A nanobody against the UPF0235 protein BHK69_03685

A valine stands out from one strand of this alphaproteobacterial UPF0235 protein, BHK69_03685, with its side chain and its backbone both within reach of a partner. What should a nanobody set against it and the surface around it? Every structure here is computed, and every outcome comes from comparing predicted interfaces, with nothing measured.

Target sequence: MPAWRESPDGLLLSVRLTPRGGRDGLDGVETLADGREVLKVRVRASPSDGEANAALVALLAKLLGLPRSRVTLVAGASARSKTVLLEGDSATLLARLAAFLAAG

Starting nanobody, numbered sequentially along the chain: QVQLQESGGGLVQAGGSLRLSCAASGINAEVLIRAWYRQTPGKQRERIAIITKAGEIKYVDSVKGRFTISRDDAKNTMYLQMNSLIPEDTAVYYCNLITLDGRGFSDFWGRGTQVTVSS

A model of the two together, with the target as the first chain:
């Protein structure tokens, strides 16, 4: 299962979030034991779900050039594995993600 | 196997209210997104309301303050309360679910229900 999927409104991401990760950033795609792919993300924010979730939303909005209102936590509010909706043109969002991951 | 059935559409005068329901059956996966869309002829389908498993609720500006999305997980049903209807709300309304399981994301659509708001 890929870490992302196009949806009618944009892009769904499967994310694994690591709080207290030194600095905010994307760490690439990881394949989990069950065959799912996740986008690894680290944030400096504390492990508190509210702080880490807000940091994740802010980071993705900044990296993808979206207002925060177009980044929505879909699932995993209390879990490291999260699903996020990015609203916008899917092809543009994918291109930005791919460029960022390739630069790493 | 997954079936979505909208109900509650119809003809209503401007200023009136309608409540749409979307009953879901055959769901064997985690429901992540519940949404309402609408479409007028010749235009692209527009998402007007969304509620996520994480509890996020959002509306497009044209319906904010007038429409309310809600859900009843025990009945696998979502709702759209539509108040202060105006003729511009005339459209076919569709419910949408996005699920996740070990095979990935899947999206499902209802057949749509017509809402007609007369002046």
């Amino acid at each position: 299962m890929p870490a992302w999927r196009e949806s009618p409104d944009g892009l769904l991401l499967s994310v694994r979030l690591t709080p207290r990760g030194g600095r905010d950033g994307l760490d690439g795609v990881e394949t989990l034991a069950d065959g799912r792919e996740v986008l690894k993300v680290r944030v400096r924010a504390s492990p508190s779900d509210g702080e880490a979730n807000a940091a994740l939303v802010a980071l993705l909005a900044k990296l993808l050039g979206l207002p925060r209102s177009r980044v929505t936590l879909v699932a995993g509010a209390s879990a490291r594995s999260k699903t996020v909706l990015l609203e916008g043109d899917s092809a543009t969002l994918l291109a930005r993600l791919a460029a960022f991951l390739a630069a790493g | 196997q997954v079936q979505l059935q909208e109900s509650g559409g119809g003809l209503v005068q401007a200023g009136g209210s309608l409540r749409l329901s979307c009953a879901a059956s055959g769901i064997n996966a985690e429901v992540l997104i519940r949404a309402w869309y609408r479409q007028t002829p010749g235009k692209q389908r527009e998402r007007i309301a969304i509620i996520t498993k994480a509890g996020e609720i959002k509306y497009v500006d044209s319906v904010k303050g007038r429409f309310t999305i809600s859900r009843d997980d025990a009945k696998n049903t979502m709702y759209l309360q539509m108040n202060s209807l105006i003729p511009e709300d005339t459209a076919v309304y569709y419910c949408n679910l996005i699920t996740l399981d070990g095979r990935g994301f899947s999206d499902f659509w209802g057949r749509g229900t017509q809402v007609t708001v007369s002046s």

The valine is target V74. At the start, binder L32 and I33 in CDR1 and T52 in CDR2 lie against it, while K53 and A54 hydrogen-bond to it backbone to backbone. CDR3 covers target R5, L12 and T83, and the framework meets target P8, D9 and E87. Each step edits the nanobody and is compared with the best version so far, the working design.

What does I50→F + L100→G do to the starting design? The calculation rates the two about equally, so neither edit is kept. In CDR2, I50 only grazes target L85, whereas phenylalanine reaches T72, L85 and E87. In CDR3, glycine gives up the contact with target M1. Binder G102 gains a backbone hydrogen bond to target R36, but binder L32 leaves target V74 and T83, so gains and losses may cancel.

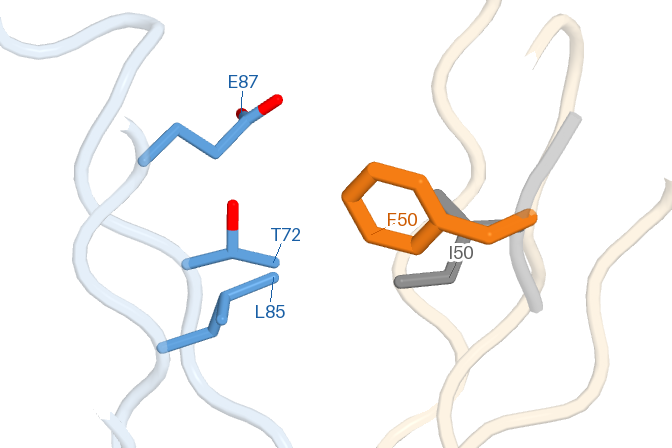
I50→F beside target T72, L85 and E87, with the old side chain in gray, the new one in orange and target residues in blue. These views use one predicted model apiece and draw its polar contacts as dashes; some don't hold up in repeat predictions, and the text doesn't count them.

How does T52→F fare in CDR2? It is strongly disfavored by the calculation. Threonine rests against target V74 and hydrogen-bonds to the backbone of L73. With phenylalanine, the model cannot place the nanobody reliably. The ring is probably too large for a position so close to the target strand.

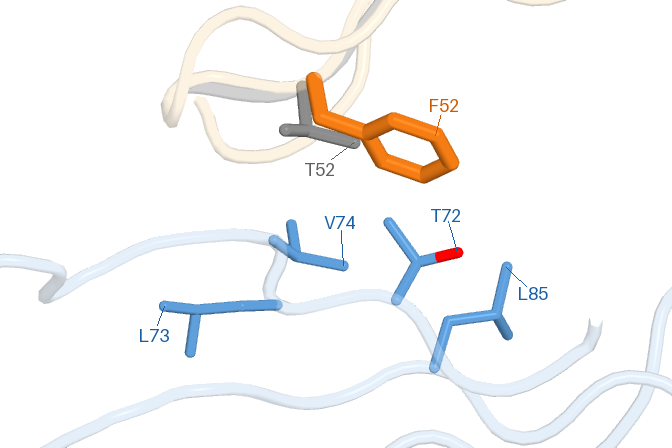
T52→F with target T72, L73, V74 and L85.

What about I98→V + D107→Y, both in CDR3? This variant is predicted to bind more tightly and becomes the working design. Valine draws back from target L12. Tyrosine gives up the aspartate's salt bridge to target R5, but spreads across S7, P8 and L12 and hydrogen-bonds to the backbone of E6. Covering proline and leucine with a ring plausibly outweighs an exposed ion pair, though the two edits share the result.

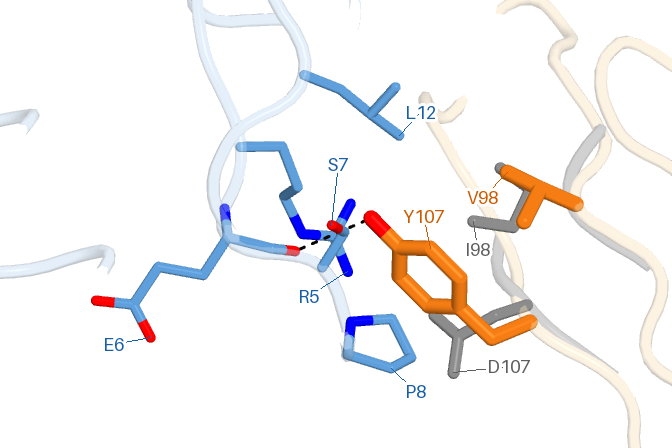
I98→V + D107→Y with target R5, E6, S7, P8 and L12.

What follows from G104→P, in the same loop? It scores below the working design. Glycine just brushes target M1 and R5, and proline makes fuller contact with R5. That does not explain the decline; perhaps the loop needs a backbone shape that glycine allows and proline forbids.

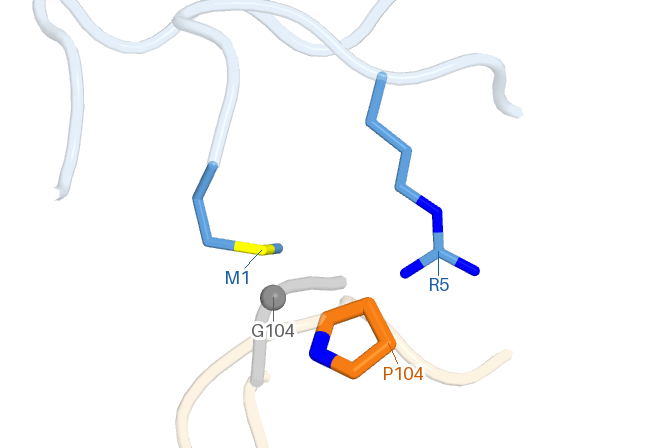
G104→P near target M1 and R5.

Where does K58→L in CDR2 leave us? With a nanobody far less likely to bind, by the model. Lysine lies along target T72 and hydrogen-bonds to it and to the backbone of S69 and V71. Leucine has no side-chain donor to offer these oxygens, which may be why no dependable complex emerges.

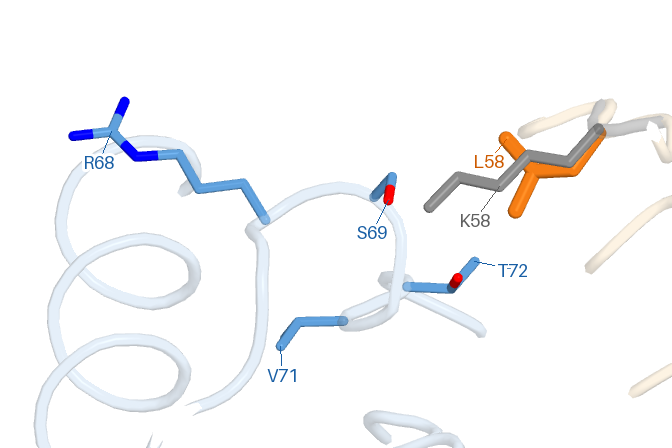
K58→L, laid onto the earlier design's pose, with target R68, S69, V71 and T72.

And I33→V in CDR1? It is predicted to bind much more weakly. Both side chains touch target V74, so the contacts do not account for so large a drop. One possibility is that isoleucine's extra carbon completes a snug fit or supports the neighboring binder loops.

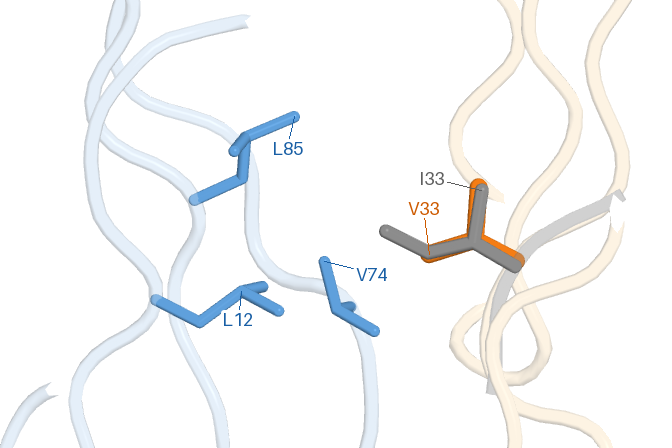
I33→V with target L12, V74 and L85.

What happens with T52→V? The calculation favors it, and it is carried forward. Valine has nearly the shape of threonine, with a methyl in place of the hydroxyl. It forfeits the hydrogen bond to target L73 but rests against both T72 and V74. Binder K58 also gains a salt bridge to target E87, while binder L32, A54 and E56 lose contact with target V74, A75 and T72, respectively. A compact nonpolar group seems to suit this spot better than a hydroxyl.

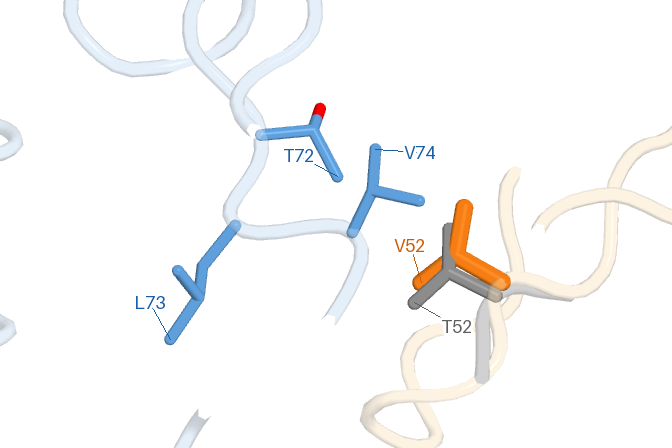
T52→V with target T72, L73 and V74.

How is L100→Y received in CDR3? It is predicted to bind worse. Leucine only skims target R36 and T83, while tyrosine hydrogen-bonds to R36. Binder R103 also reaches target M1, and binder Y107 bonds to the backbone of target E6. These added contacts leave the loss unexplained.

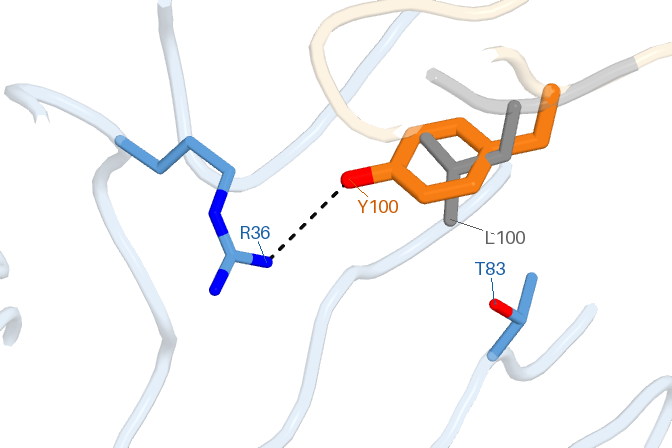
L100→Y with target R36 and T83.

What is the effect of A54→P in CDR2? The variant scores far below the working design. Alanine touches target V74 and shares a backbone hydrogen bond with it. Proline lacks an amide hydrogen and constrains the chain, so it probably breaks this pairing, and the model finds no convincing way to dock the variant.

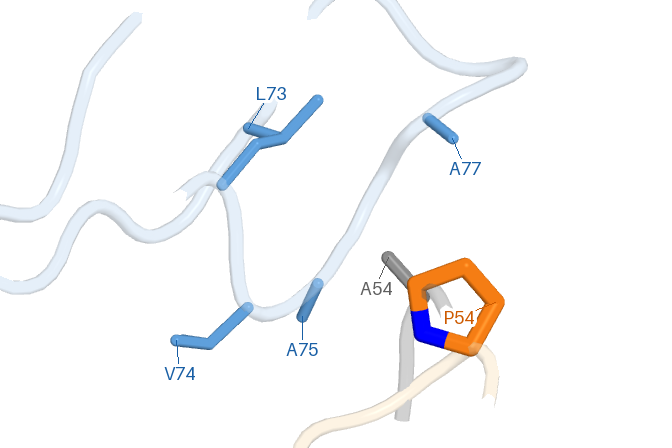
A54→P with target L73, V74, A75 and A77.

Now take L32→F + I50→V: what comes of that pair? Binding is predicted to be much worse, with no trustworthy complex to inspect. Beforehand, L32 in CDR1 leans on target T83, and I50 in CDR2 hardly reaches L85. A ring at 32 might crowd the interface, or a shorter residue at 50 might leave a gap; this step cannot separate the two.

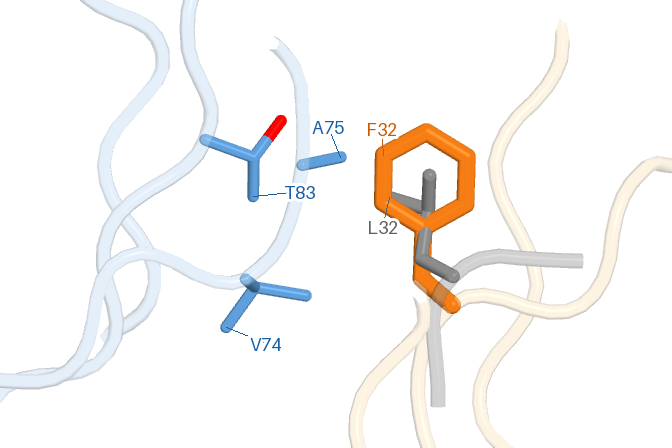
L32→F with target V74, A75 and T83.

What does the model make of I33→Y + V52→F? It disfavors the pair heavily and settles on no reliable arrangement. Both original side chains meet target V74, and both replacements are far bulkier, so crowding is a reasonable inference. Phenylalanine at 52 has already done badly alone, which leaves the share of Y33 unknown.

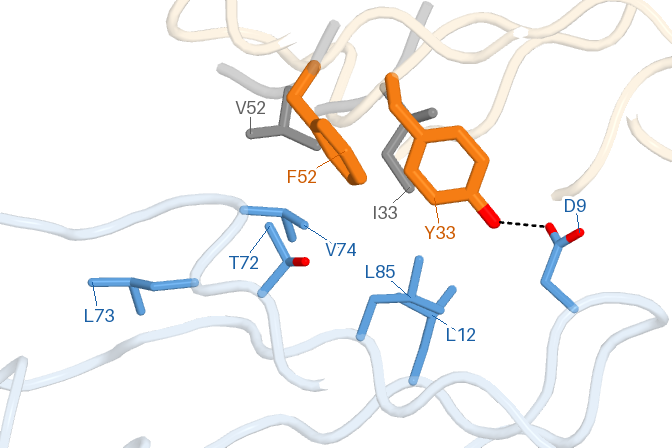
I33→Y + V52→F with target D9, L12, T72, L73, V74 and L85.

What if we make K53→E + Y107→G? The result is predicted to bind more weakly. In CDR2, glutamate keeps the lysine's backbone bond to target V74 and its contact with A75. In CDR3, glycine abandons the tyrosine's cover of target S7, P8 and L12 and scarcely reaches R5. The missing ring is the likelier cause, although both edits are present.

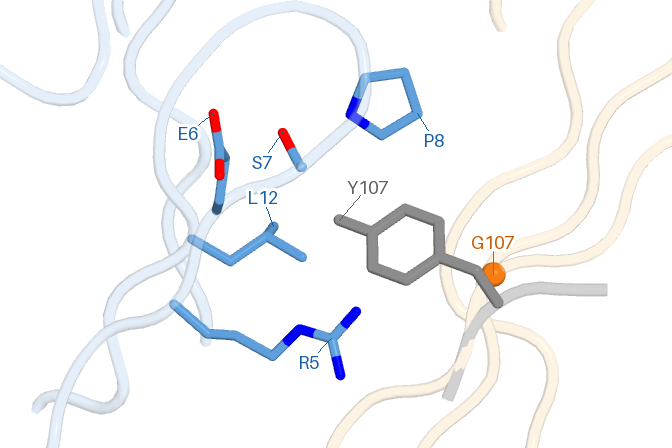
Y107→G with target R5, E6, S7, P8 and L12.

How does CDR3 respond to G102→W + F105→L? This version is much less likely to bind, by the model. Glycine was only fleetingly near target R36, and tryptophan finds no lasting partner. Leucine keeps target R5 and L12 but loses the phenylalanine's contact with T83 and its backbone bond to R5. Binder L32, K53 and Y107 also shed contacts, despite some gains at E56, K58 and Y107. Either edit could be unsettling the interface.

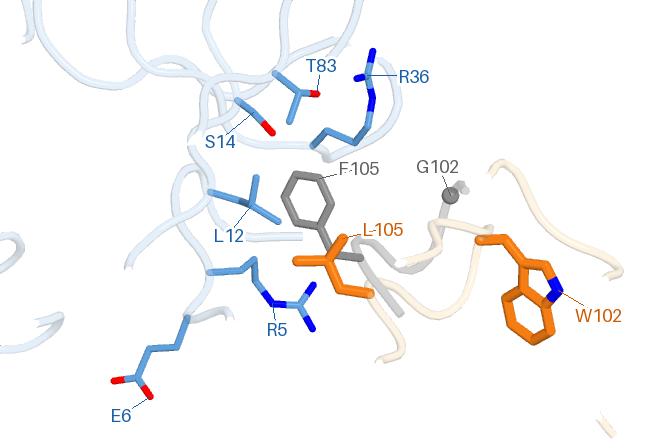
G102→W + F105→L with target R5, E6, L12, S14, R36 and T83.

What does Y107→F bring? It scores above the working design and takes its place. Both rings lie across target R5, S7, P8 and L12, so the contacts alone do not explain the gain. Tyrosine's hydrogen bond to target E6 appears in only some of the modelled complexes, and its hydroxyl may not repay the cost of leaving water.

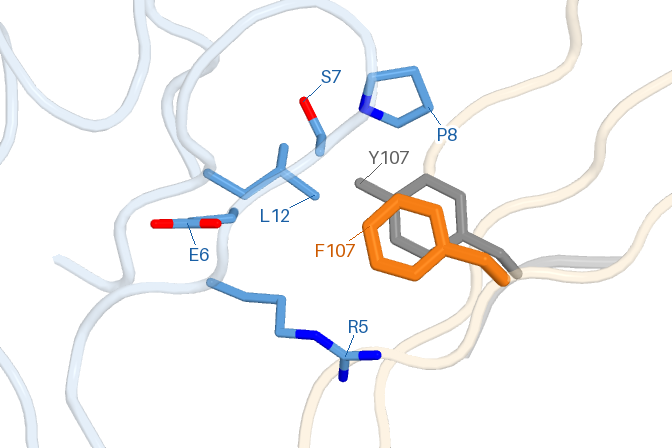
Y107→F with target R5, E6, S7, P8 and L12.

Back in CDR2, what about V52→A + K53→R? The pair is disfavored by the calculation. Alanine still touches target V74 but no longer T72, and arginine keeps the backbone bond to V74 while losing A75. Binder K58 settles against target T72 but gives up its salt bridge to E87. Alanine may underfill the space, though arginine could also contribute.

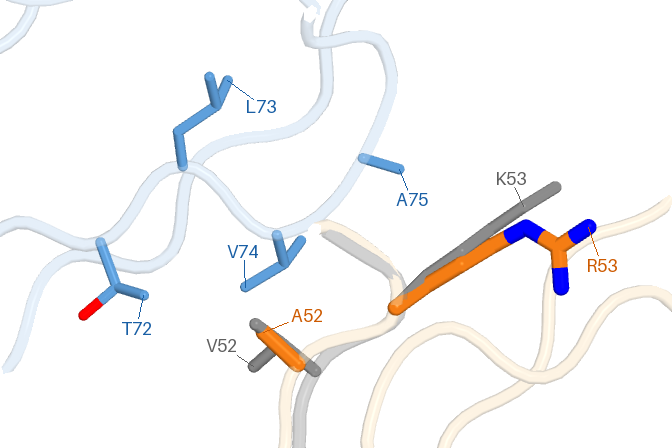
V52→A + K53→R with target T72, L73, V74 and A75.

What is the outcome of V52→Y + F105→M? It is predicted to bind far worse, and its position on the target is uncertain. Tyrosine replaces the valine fitted against target T72 and V74, while flexible methionine replaces the ring over R5, L12 and T83. Every aromatic tried at 52 has come with such a collapse, so methionine cannot be judged separately.

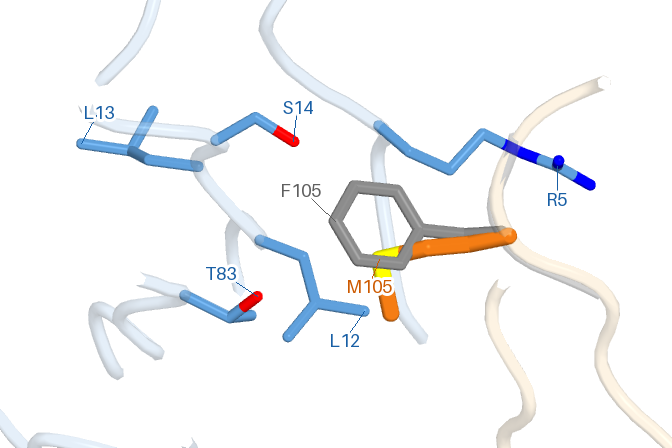
F105→M, laid onto the earlier design's pose, with target R5, L12, L13, S14 and T83.

What does K53→E do on its own? Predicted binding is essentially unchanged, and the working design keeps its lysine. The backbone bond to target V74 and the contact with A75 both survive the charge reversal. This position seems to work mainly through its backbone, which strengthens the case that the earlier K53→E + Y107→G suffered from losing the ring.

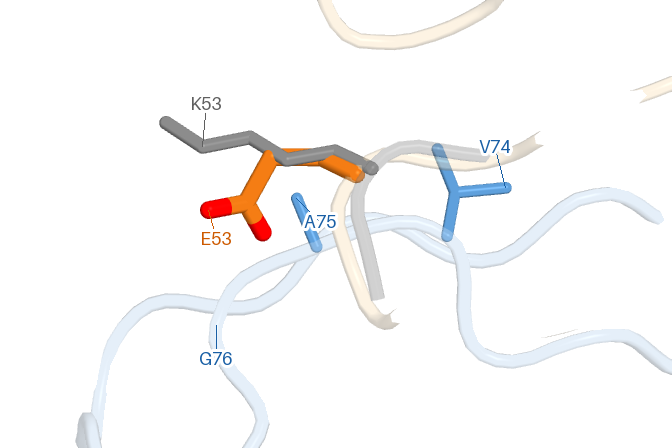
K53→E with target V74, A75 and G76.

How do L100→R + F105→I compare in CDR3? Together they score below the working design. Arginine hydrogen-bonds to target T83, which leucine only grazed. Isoleucine retains the backbone bond to target R5 and the contacts with R5 and L12, but falls short of T83. Binder L32 also loses target T83, and framework Y37 loses target P8. Thinner nonpolar cover may be responsible, but neither edit is isolated.

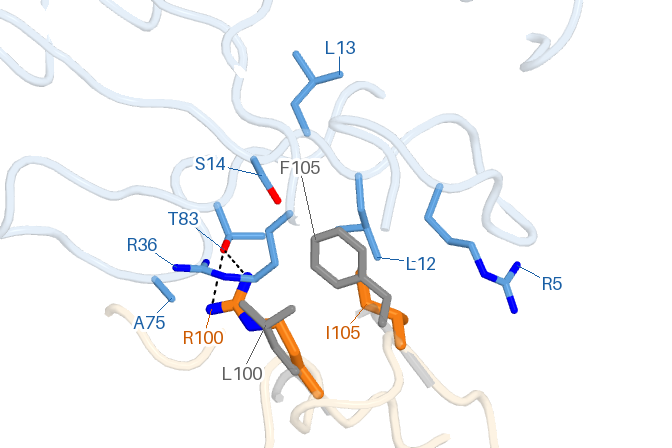
L100→R + F105→I with target R5, L12, L13, S14, R36, A75 and T83.

And what of G102→R? The model shows no real preference, so glycine stays. Glycine passes lightly by target M1 and R36, and arginine adds only a glancing approach to D34, without a salt bridge. This part of CDR3 probably lies at the rim, where a long side chain can remain in water.

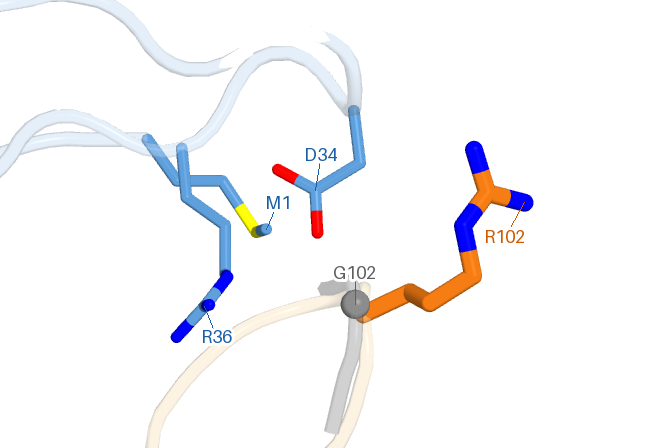
G102→R near target M1, D34 and R36.

The best design overall carries T52→V + I98→V + D107→F. It scores far above the start and its predicted interface is confident, though whether it really binds is unknown.

Final sequence: QVQLQESGGGLVQAGGSLRLSCAASGINAEVLIRAWYRQTPGKQRERIAIIVKAGEIKYVDSVKGRFTISRDDAKNTMYLQMNSLIPEDTAVYYCNLVTLDGRGFSFFWGRGTQVTVSS

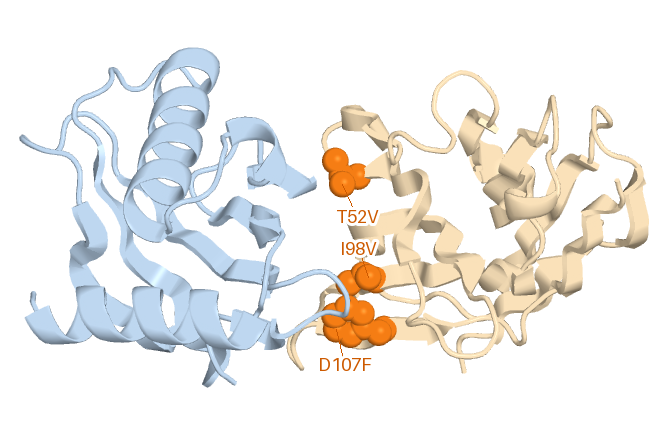
The final complex, with the target in pale blue, the binder in pale orange and side chains that differ from the start as orange spheres.

So what does this target want? Around target V74, the predictions favor closely sized nonpolar side chains: isoleucine at binder 33 and valine at 52, with the backbone of 53 and 54 free to pair with the strand. They favor lysine at binder 58, serving the backbone of target S69 along with T72 and E87. Over target R5, P8, L12 and T83, they favor phenylalanines at binder 105 and 107, although 105 was only ever changed alongside another edit. Framework Y37, R47 and W109 complete the modelled interface at target P8, D9 and E87, but were never varied.

The predictions argue against aromatics at binder 52, shortening 33, leucine at 58, proline at 54 or 104, and removing the ring at 107. Charge seems to matter little at binder 53 and 102, and the variants that add side-chain hydrogen bonds from position 100 bring no predicted gain.